# A nanobody against a bacterial response regulator

The target was a bacterial response regulator, or possibly one domain of it. The site combined helical surface, strand residues and adjoining loops, including part of the C-terminal tail.

Target sequence: MDSPIALIVEDERDLADIFAMALRSAGFEVETVQSGNAALARLDEIAPDLVVLDLHLPGVGGATILRHIREDARLAATRVIVATADDRTAELLQDQADLVLIKPVSLNQLRDLSTRLGSTTSPNRDEGAGDNAPRAEA

Starting nanobody (VHH): QVQLQESGGGLVQPGGSLRLSCAASGSVSLITRMGWYRQPPGKQREWVATISNKGFPTYADSVKGRFAISRDNAKNTVYLQMNDLKPEDTAVYYCNALTLVPQSWGQGTQVTVSS

Co-folded model of the target and the binder:
């Protein structure tokens, strides 16, 4: 137990594999679904720590899924990365997303994602902060 | 790494108000959302409110209309304005900051609502 869970909602296999590799390297257990309907069903069963969400999906669209996540108290701590082709939808949803990636995903975007997923390069001042946190999450 | 400093708890009579503050420092550019959880005596910690770095708030049903979360981006500080306080609001309130991977927690501030 205790590995964070990532759910990738993406029907394009190569991009889903790129996200899965990055997330596994950051210590996530990764699940992938390829449709909005499958994503909604899975979100009813688990509370992932992170969702990577393509807005253009077969069936239920990604904007509907993002709204569902943000309205559900069970998912209050779920972080959402939105991936979308460069359009107005990304701008309209950026307030609800934790990170927006514009397709096609560039090397600069992947580097930014890797930086945000990895350990900080800031000064080494790690003094057991996790030990004194209340036991709310694992 | 993100460090959180909470303040503003205390003792208040029913119907009163308090304002909690949580100042973030360290890797603040990695924060995507901040919020408040609370742990009532003898109960599990429960979510109260969250605000995105763009100011989009969400609330637990039990506090809607009475509590307001806000953010001062220049100070990397979030506030929880608590109005019309009730004895069931008595709890240790914890600040929380979310990045894509780790969460950071404050030490907690006690709020006691009692006659």
């Amino acid at each position: 137990m205790d590995s964070p869970i990532a759910l990738i909602v993406e029907d394009e296999r190569d991009l889903a594999d790129i996200f899965a590799m990055a997330l596994r390297s950051a210590g996530f257990e990764v699940e992938t679904v390829q449709s909005g309907n499958a994503a909604l069903a899975r979100l009813d069963e688990i509370a992932p720590d992170l969702v990577v969400l393509d807005l253009h999906l077969p069936g239920v669209g990604g904007a509907t899924i993002l709204r569902h996540i943000r309205e559900d108290a069970r998912l209050a701590a779920t972080r959402v990365i939105v991936a979308t082709a460069d359009d107005r939808t990304a701008e309209l949803l950026q307030d609800q997303a934790d990170l927006v990636l514009i397709k096609p995903v560039s090397l600069n975007q992947l580097r930014d994602l890797s930086t945000r997923l990895g350990s900080t390069t800031s000064p080494n001042r790690d003094e057991g902060a996790g030990d004194n946190a209340p036991r709310a999450e694992a | 790494q993100v460090q959180l400093q909470e303040s503003g708890g205390g003792l208040v009579q029913p119907g009163g108000s308090l304002r909690l503050s949580c100042a973030a420092s360290g890797s603040v550019s990695l924060i995507t959302r901040m919020g408040w959880y609370r742990q009532p005596p003898g109960k599990q910690r429960e979510w109260v409110a969250t605000i995105s770095n763009k100011g989009f708030p969400t609330y637990a049903d039990s506090v809607k209309g009475r509590f307001a979360i806000s953010r001062d981006n220049a100070k990397n500080t979030v506030y929880l304005q608590m109005n019309d306080l009730k004895p069931e609001d008595t709890a240790v309130y914890y600040c929380n900051a979310l990045t894509l991977v780790p969460q950071s927690w404050g030490q907690g501030t006690q709020v006691t609502v009692s006659s």

All structures and outcomes described here were computed, and no affinity was measured. Residues are numbered sequentially along each chain, without an antibody numbering scheme.

In the starting model, the binder's CDR1 loop met target Asp98 through Thr32 and Arg33, while CDR2 lay against target Asp95 and Gln96. CDR3 made backbone hydrogen bonds to target Arg79 and reached a largely nonpolar patch around target Phe28, Ile81 and Leu117. Each step placed substitutions in the parent, meaning the best binder design up to that point.

## The CDR3 flank and the edge of CDR2

Step 1 introduced p.Pro102Gly, which seemed to help predicted binding greatly. Binder Pro102 had only grazed target Arg79, whereas glycine formed a backbone hydrogen bond to it. Proline restricts the backbone and lacks an amide hydrogen, so its removal may have let the loop settle more easily against the target strand. This variant became the parent.

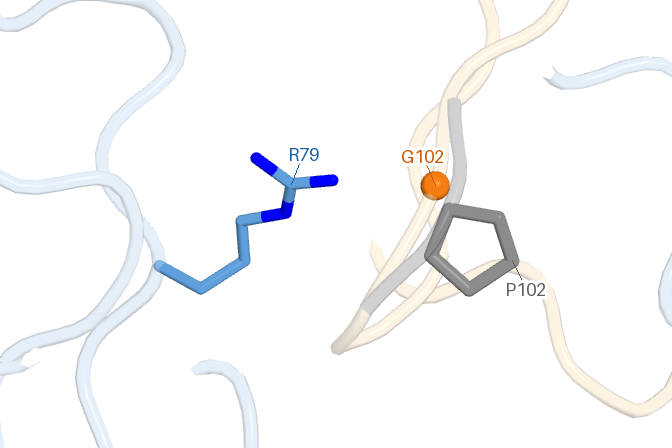
The p.Pro102Gly substitution beside target Arg79, with the old side chain in gray, the new in orange and target residues in blue. Dashes in these pictures mark polar contacts in a single prediction; the description keeps to bonds found in a majority of the models.

With p.Thr58Asp in place at step 2, predicted binding was far weaker than for the parent. Binder Thr58 had rested against target Arg70, but the variant could not be placed on the target with confidence. Although aspartate might seem a natural partner for arginine, it lacks threonine's methyl group and is costly to strip of water, and either could have mattered. The parent was kept.

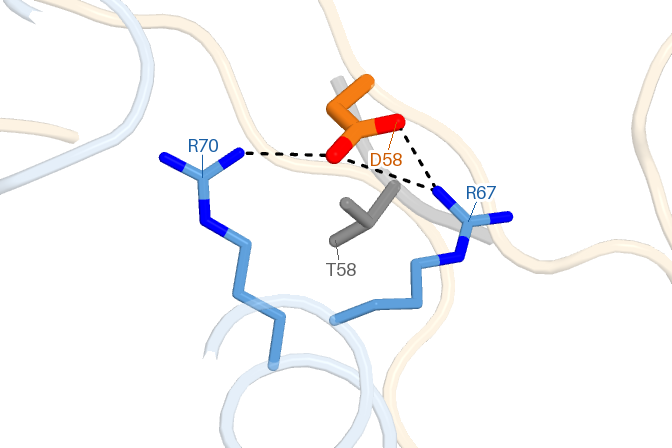
The p.Thr58Asp substitution with target Arg67 and Arg70.

In step 3, p.Gly102Arg/p.Ser104Asp rendered the binder more potent in the prediction. Binder residue 102 gave up its backbone hydrogen bond and merely brushed target Arg79, while residue 104 had no stable target contact before or after. The contacts did not explain the gain, and neither substitution could be credited alone, but the glycine's hydrogen bond appeared dispensable. Both substitutions passed into the new parent.

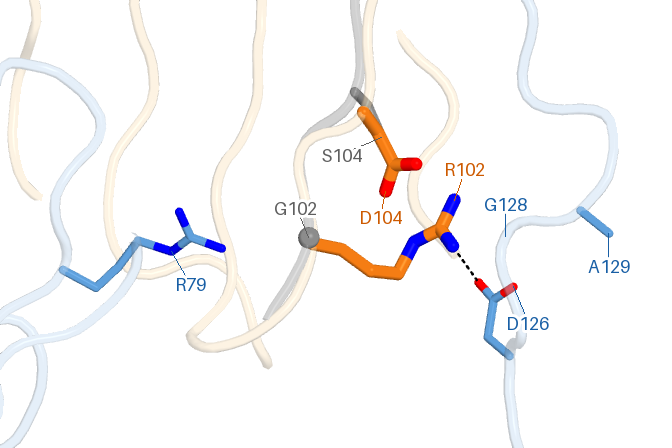
The p.Gly102Arg/p.Ser104Asp pair with target Arg79, Asp126, Gly128 and Ala129.

## Around target Asp98 and the nonpolar patch

Step 4 brought p.Arg33Thr/p.Ser52Asp, which appeared to hurt modelled binding severely. In the parent, binder Arg33 formed a salt bridge with target Asp98 and lay against target Arg70 despite their like charges. Binder Ser52 hydrogen-bonded to the backbone of target Asp95. The variant had no reliable binding mode and was dropped. Removing a positive charge and adding a negative one plausibly suited this acidic surface poorly, though the two effects could not be separated.

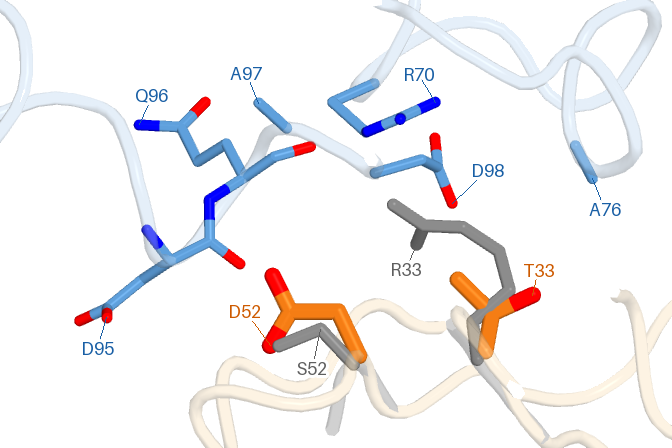
The p.Arg33Thr/p.Ser52Asp variant laid onto the parent's pose, near target Arg70, Asp95 and Asp98.

With p.Leu100Tyr at step 5, computed binding fell far below the parent's. Binder Leu100 had nestled among target Arg79, Ile81, Arg116 and Leu117, its backbone hydrogen-bonded to Arg79. No trustworthy arrangement emerged with tyrosine, whose larger, rigid ring and polar tip may have fitted badly on a surface of aliphatic side chains and arginine stems. Leucine stayed.

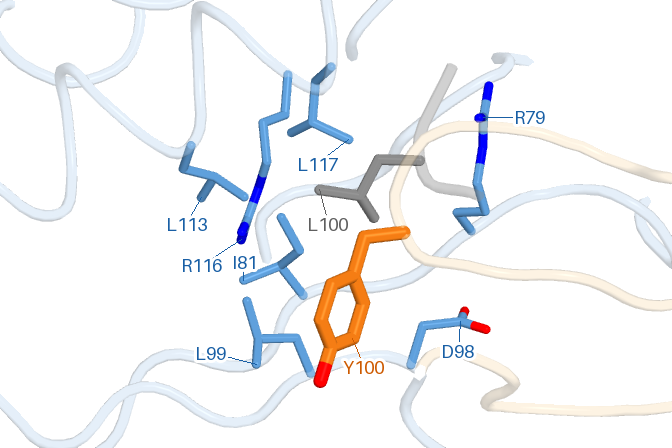
The p.Leu100Tyr substitution among target Arg79, Ile81, Arg116 and Leu117.

In step 6, p.Ser29Leu/p.Arg33Tyr made the nanobody a much poorer predicted binder. Binder Ser29 had scarcely reached target Arg116, whereas Arg33 had supplied the salt bridge to target Asp98, which neutral tyrosine cannot form. That loss seemed the likelier cause, but the variant's placement was uncertain and the leucine was not tested alone. Neither substitution was retained.

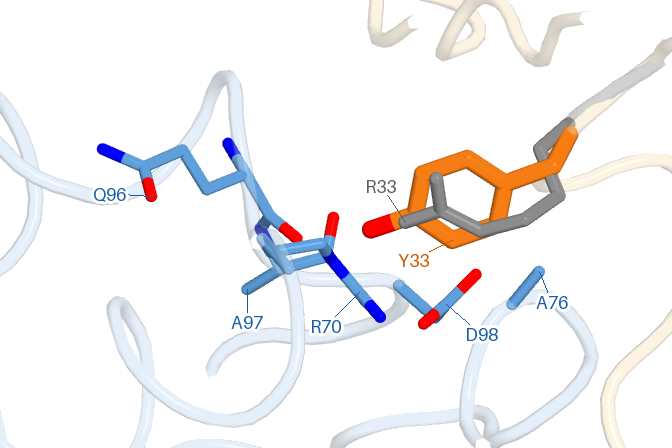
The p.Arg33Tyr substitution laid onto the parent's pose, near target Arg70, Ala76 and Asp98.

Step 7 tested p.Arg33Lys, which seemed to damage predicted binding badly. Lysine kept the positive charge that had paired with target Asp98, yet the model found no convincing way to seat the binder. This single substitution suggested that charge was insufficient. Arginine's longer reach and flat guanidinium group, able to donate several hydrogen bonds and to lie against target Arg70, probably mattered too. The parent stood.

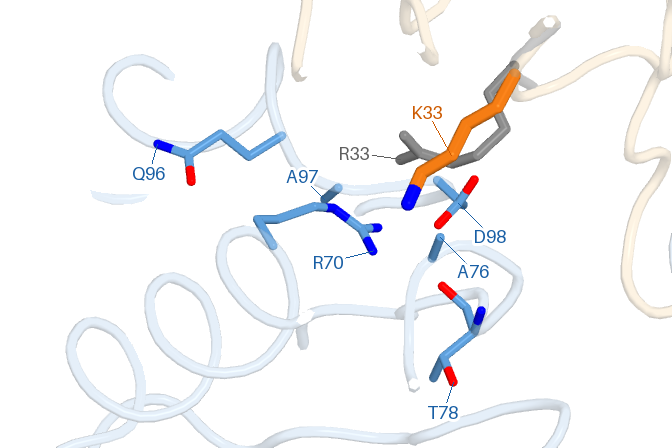
The p.Arg33Lys variant laid onto the parent's pose, with target Arg70, Thr78 and Asp98.

Once p.Leu100Lys was in place at step 8, binding was predicted to be much weaker than for the parent. The packing of binder Leu100 against target Ile81 and Leu117 gave way to a complex too uncertain to interpret. Lysine would have brought a positive charge onto a nonpolar patch flanked by target Arg79 and Arg116, a likely mismatch. It was discarded.

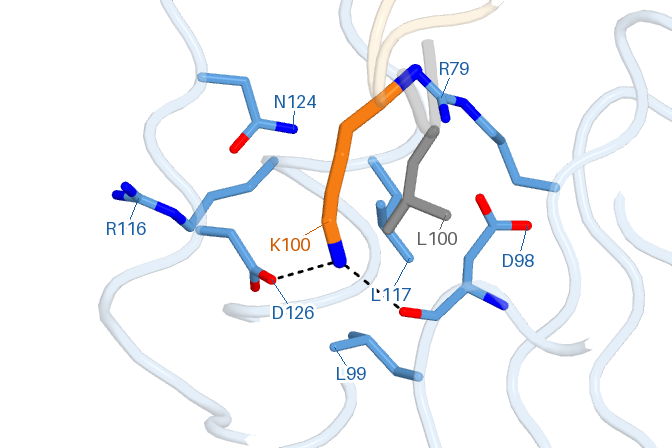
The p.Leu100Lys substitution with target Arg79, Asp98, Arg116 and Leu117.

In step 9, p.Arg33Gln/p.Leu98Ile left the binder far less potent in the model. Glutamine could offer hydrogen bonds but no salt bridge to target Asp98. Isoleucine branches closer to the backbone than binder Leu98, which had leaned on target Ala77 and Arg79. With no dependable structure and two changes at once, the isoleucine's own effect remained unknown, and the pair was set aside.

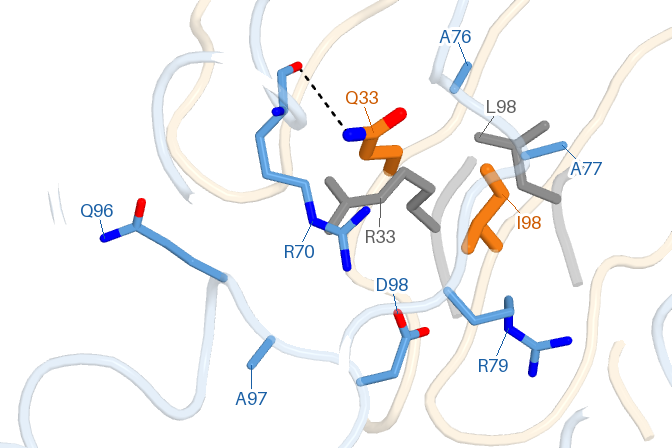
The p.Arg33Gln/p.Leu98Ile pair with target Arg70, Ala77, Arg79 and Asp98.

## The surfaces at target Asp95 and Ala77

Step 10 examined p.Lys54Tyr, which seemed neutral for predicted binding. Binder Lys54 had lain against target Asp95, and tyrosine kept that contact while also reaching target Gln94. The broader contact brought no clear benefit, and the position appeared not to require a positive charge. The parent retained its lysine.

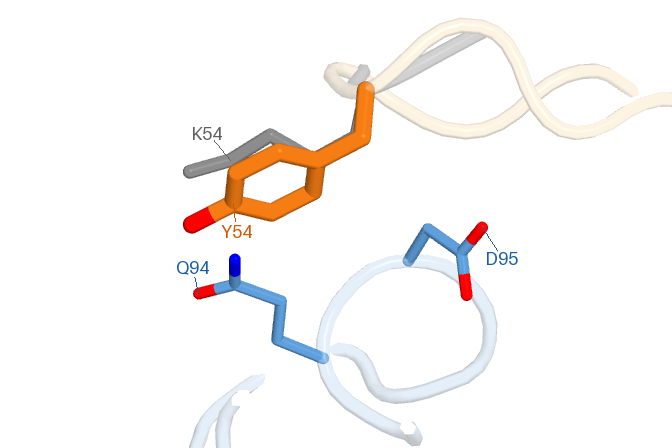
The p.Lys54Tyr substitution beside target Gln94 and Asp95.

With p.Leu98Arg/p.Arg102Phe at step 11, expected binding was far weaker than for the parent. Binder Leu98 had sat against target Ala77 and Arg79, while Arg102 only skimmed the latter. The variant had no well-defined position on the target and was not kept. A new arginine at binder position 98 could have been repelled by target Arg79, although the phenylalanine may also have contributed.

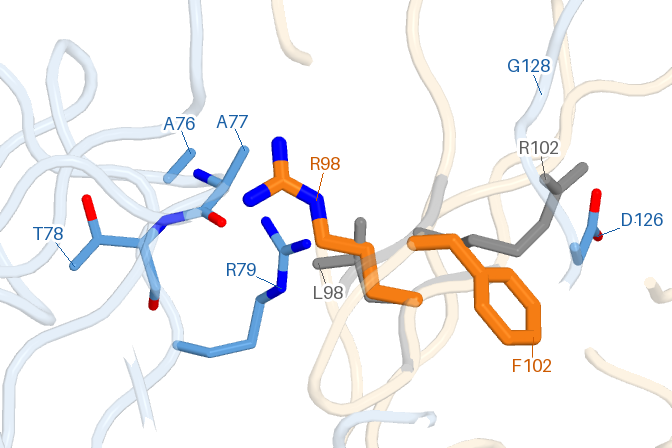
The p.Leu98Arg/p.Arg102Phe variant laid onto the parent's pose, near target Ala77, Arg79 and Asp126.

In step 12, p.Arg33Pro/p.Phe56Asp sharply reduced the binder's predicted potency. Proline removed the partner of target Asp98 and may have strained the binder's backbone. Aspartate replaced a ring that had covered target Asp95 and Gln96, potentially setting one acid beside another. Either change could have been responsible, and no credible complex was obtained. The parent remained unchanged.

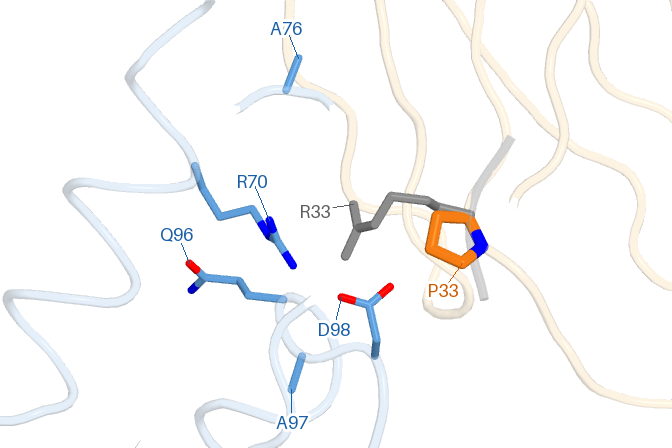
The p.Arg33Pro substitution laid onto the parent's pose, near target Arg70, Gln96 and Asp98.

## CDR1 and CDR3 beside target Arg79 and Arg116

Step 13 combined p.Leu30Pro/p.Leu100Ile, which seemed to hurt computed binding. Binder residue 30 made only glancing contact with target Arg116 in either form. Binder Ile100 preserved the backbone hydrogen bond to target Arg79, but rested on target Asp98 instead of against Arg79, Ile81, Arg116 and Leu117. This suggested that shape mattered as well as hydrophobicity, though an effect of the proline could not be excluded. The pair was not carried forward.

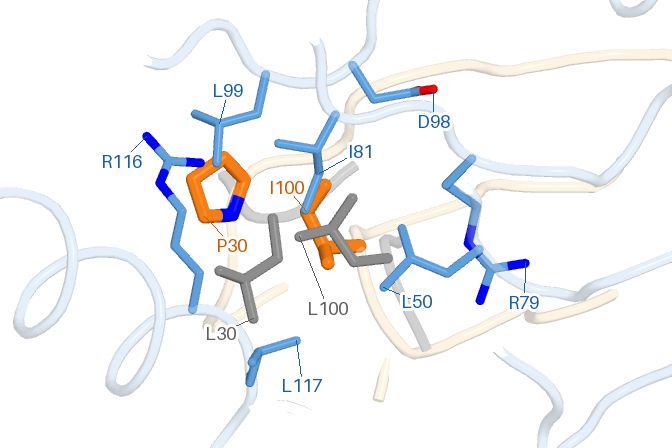
The p.Leu30Pro/p.Leu100Ile pair with target Arg79, Ile81, Asp98, Arg116 and Leu117.

With p.Arg102Gln in place at step 14, predicted binding was about the same as for the parent. Glutamine, like arginine, made only marginal contact with target Arg79. A positive charge at binder position 102 therefore seemed unnecessary, consistent with the idea that relief from proline had helped there. Arginine stayed in the parent.

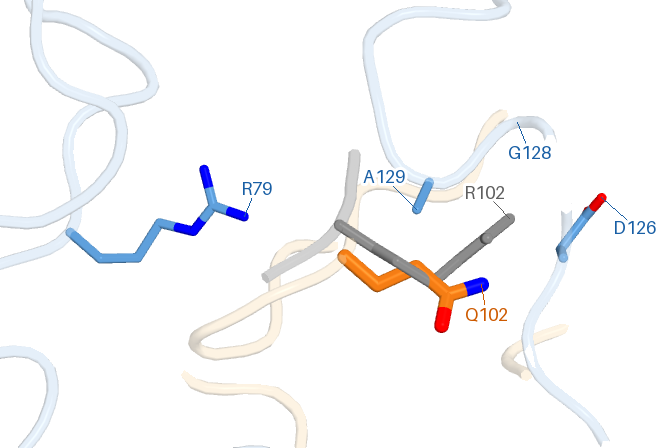
The p.Arg102Gln substitution with target Arg79, Asp126, Gly128 and Ala129.

In step 15, p.Leu30Gly/p.Thr32Ala rendered the binder far less potent in the prediction. Binder Gly30 lost leucine's faint contact with target Arg116. Binder Ala32 still touched target Asp98 but lacked threonine's hydrogen bond to it. A new hydrogen bond from binder Arg45 to the backbone of target Ala136 did not compensate. The missing hydroxyl was a plausible cause, as was a loop loosened by glycine, and the variant was rejected.

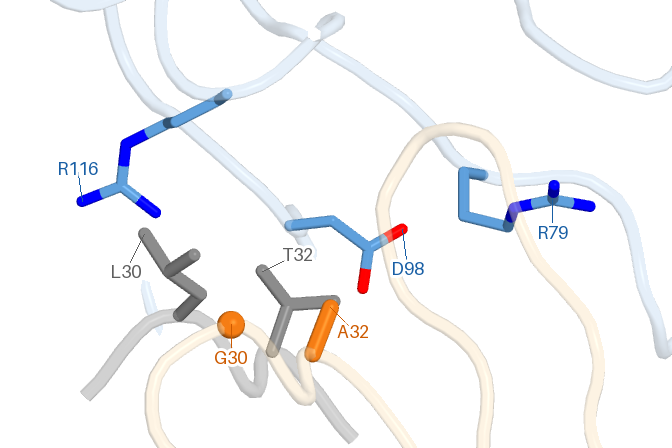
The p.Leu30Gly/p.Thr32Ala pair with target Arg79, Asp98 and Arg116.

## The interface as a whole

The best design was the parent established in step 3, differing from the start by p.Pro102Arg/p.Ser104Asp. Its predicted binding was far better than the starting nanobody's, and its interface was modelled with confidence.

Final sequence: QVQLQESGGGLVQPGGSLRLSCAASGSVSLITRMGWYRQPPGKQREWVATISNKGFPTYADSVKGRFAISRDNAKNTVYLQMNDLKPEDTAVYYCNALTLVRQDWGQGTQVTVSS

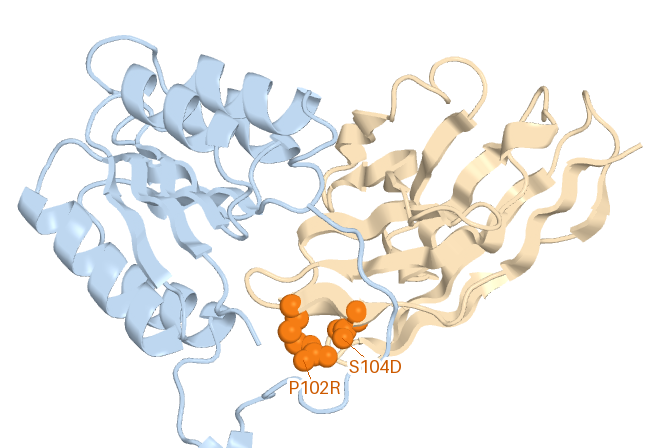
The whole final complex, with the target in pale blue, the binder in pale orange and the side chains of binder Arg102 and Asp104 as orange spheres.

The predictions favored a binder that joined polar recognition of target Asp98 to close nonpolar packing beside target Arg79. At binder position 33 they favored arginine: every variant lacking it fared far worse, although only lysine was tested alone. A hydrogen-bonding side chain at neighboring position 32 probably helped. At binder position 100 they favored leucine over an aromatic or positively charged residue and, less certainly, over isoleucine.

Around these positions, binder Leu98 and Phe56 supplied packing and Ser52 a hydrogen bond, though each was changed only alongside another residue. Binder Thr99, Val101 and framework residues such as Trp47 and Trp105 also met the target but went untested. There was latitude at binder position 54, which accepted lysine or tyrosine, and at 102, which accepted arginine or glutamine. The predictions argued against proline at 102 and aspartate in place of Thr58, and more tentatively against acids facing target Asp95 or a positive charge at binder position 98, next to target Arg79.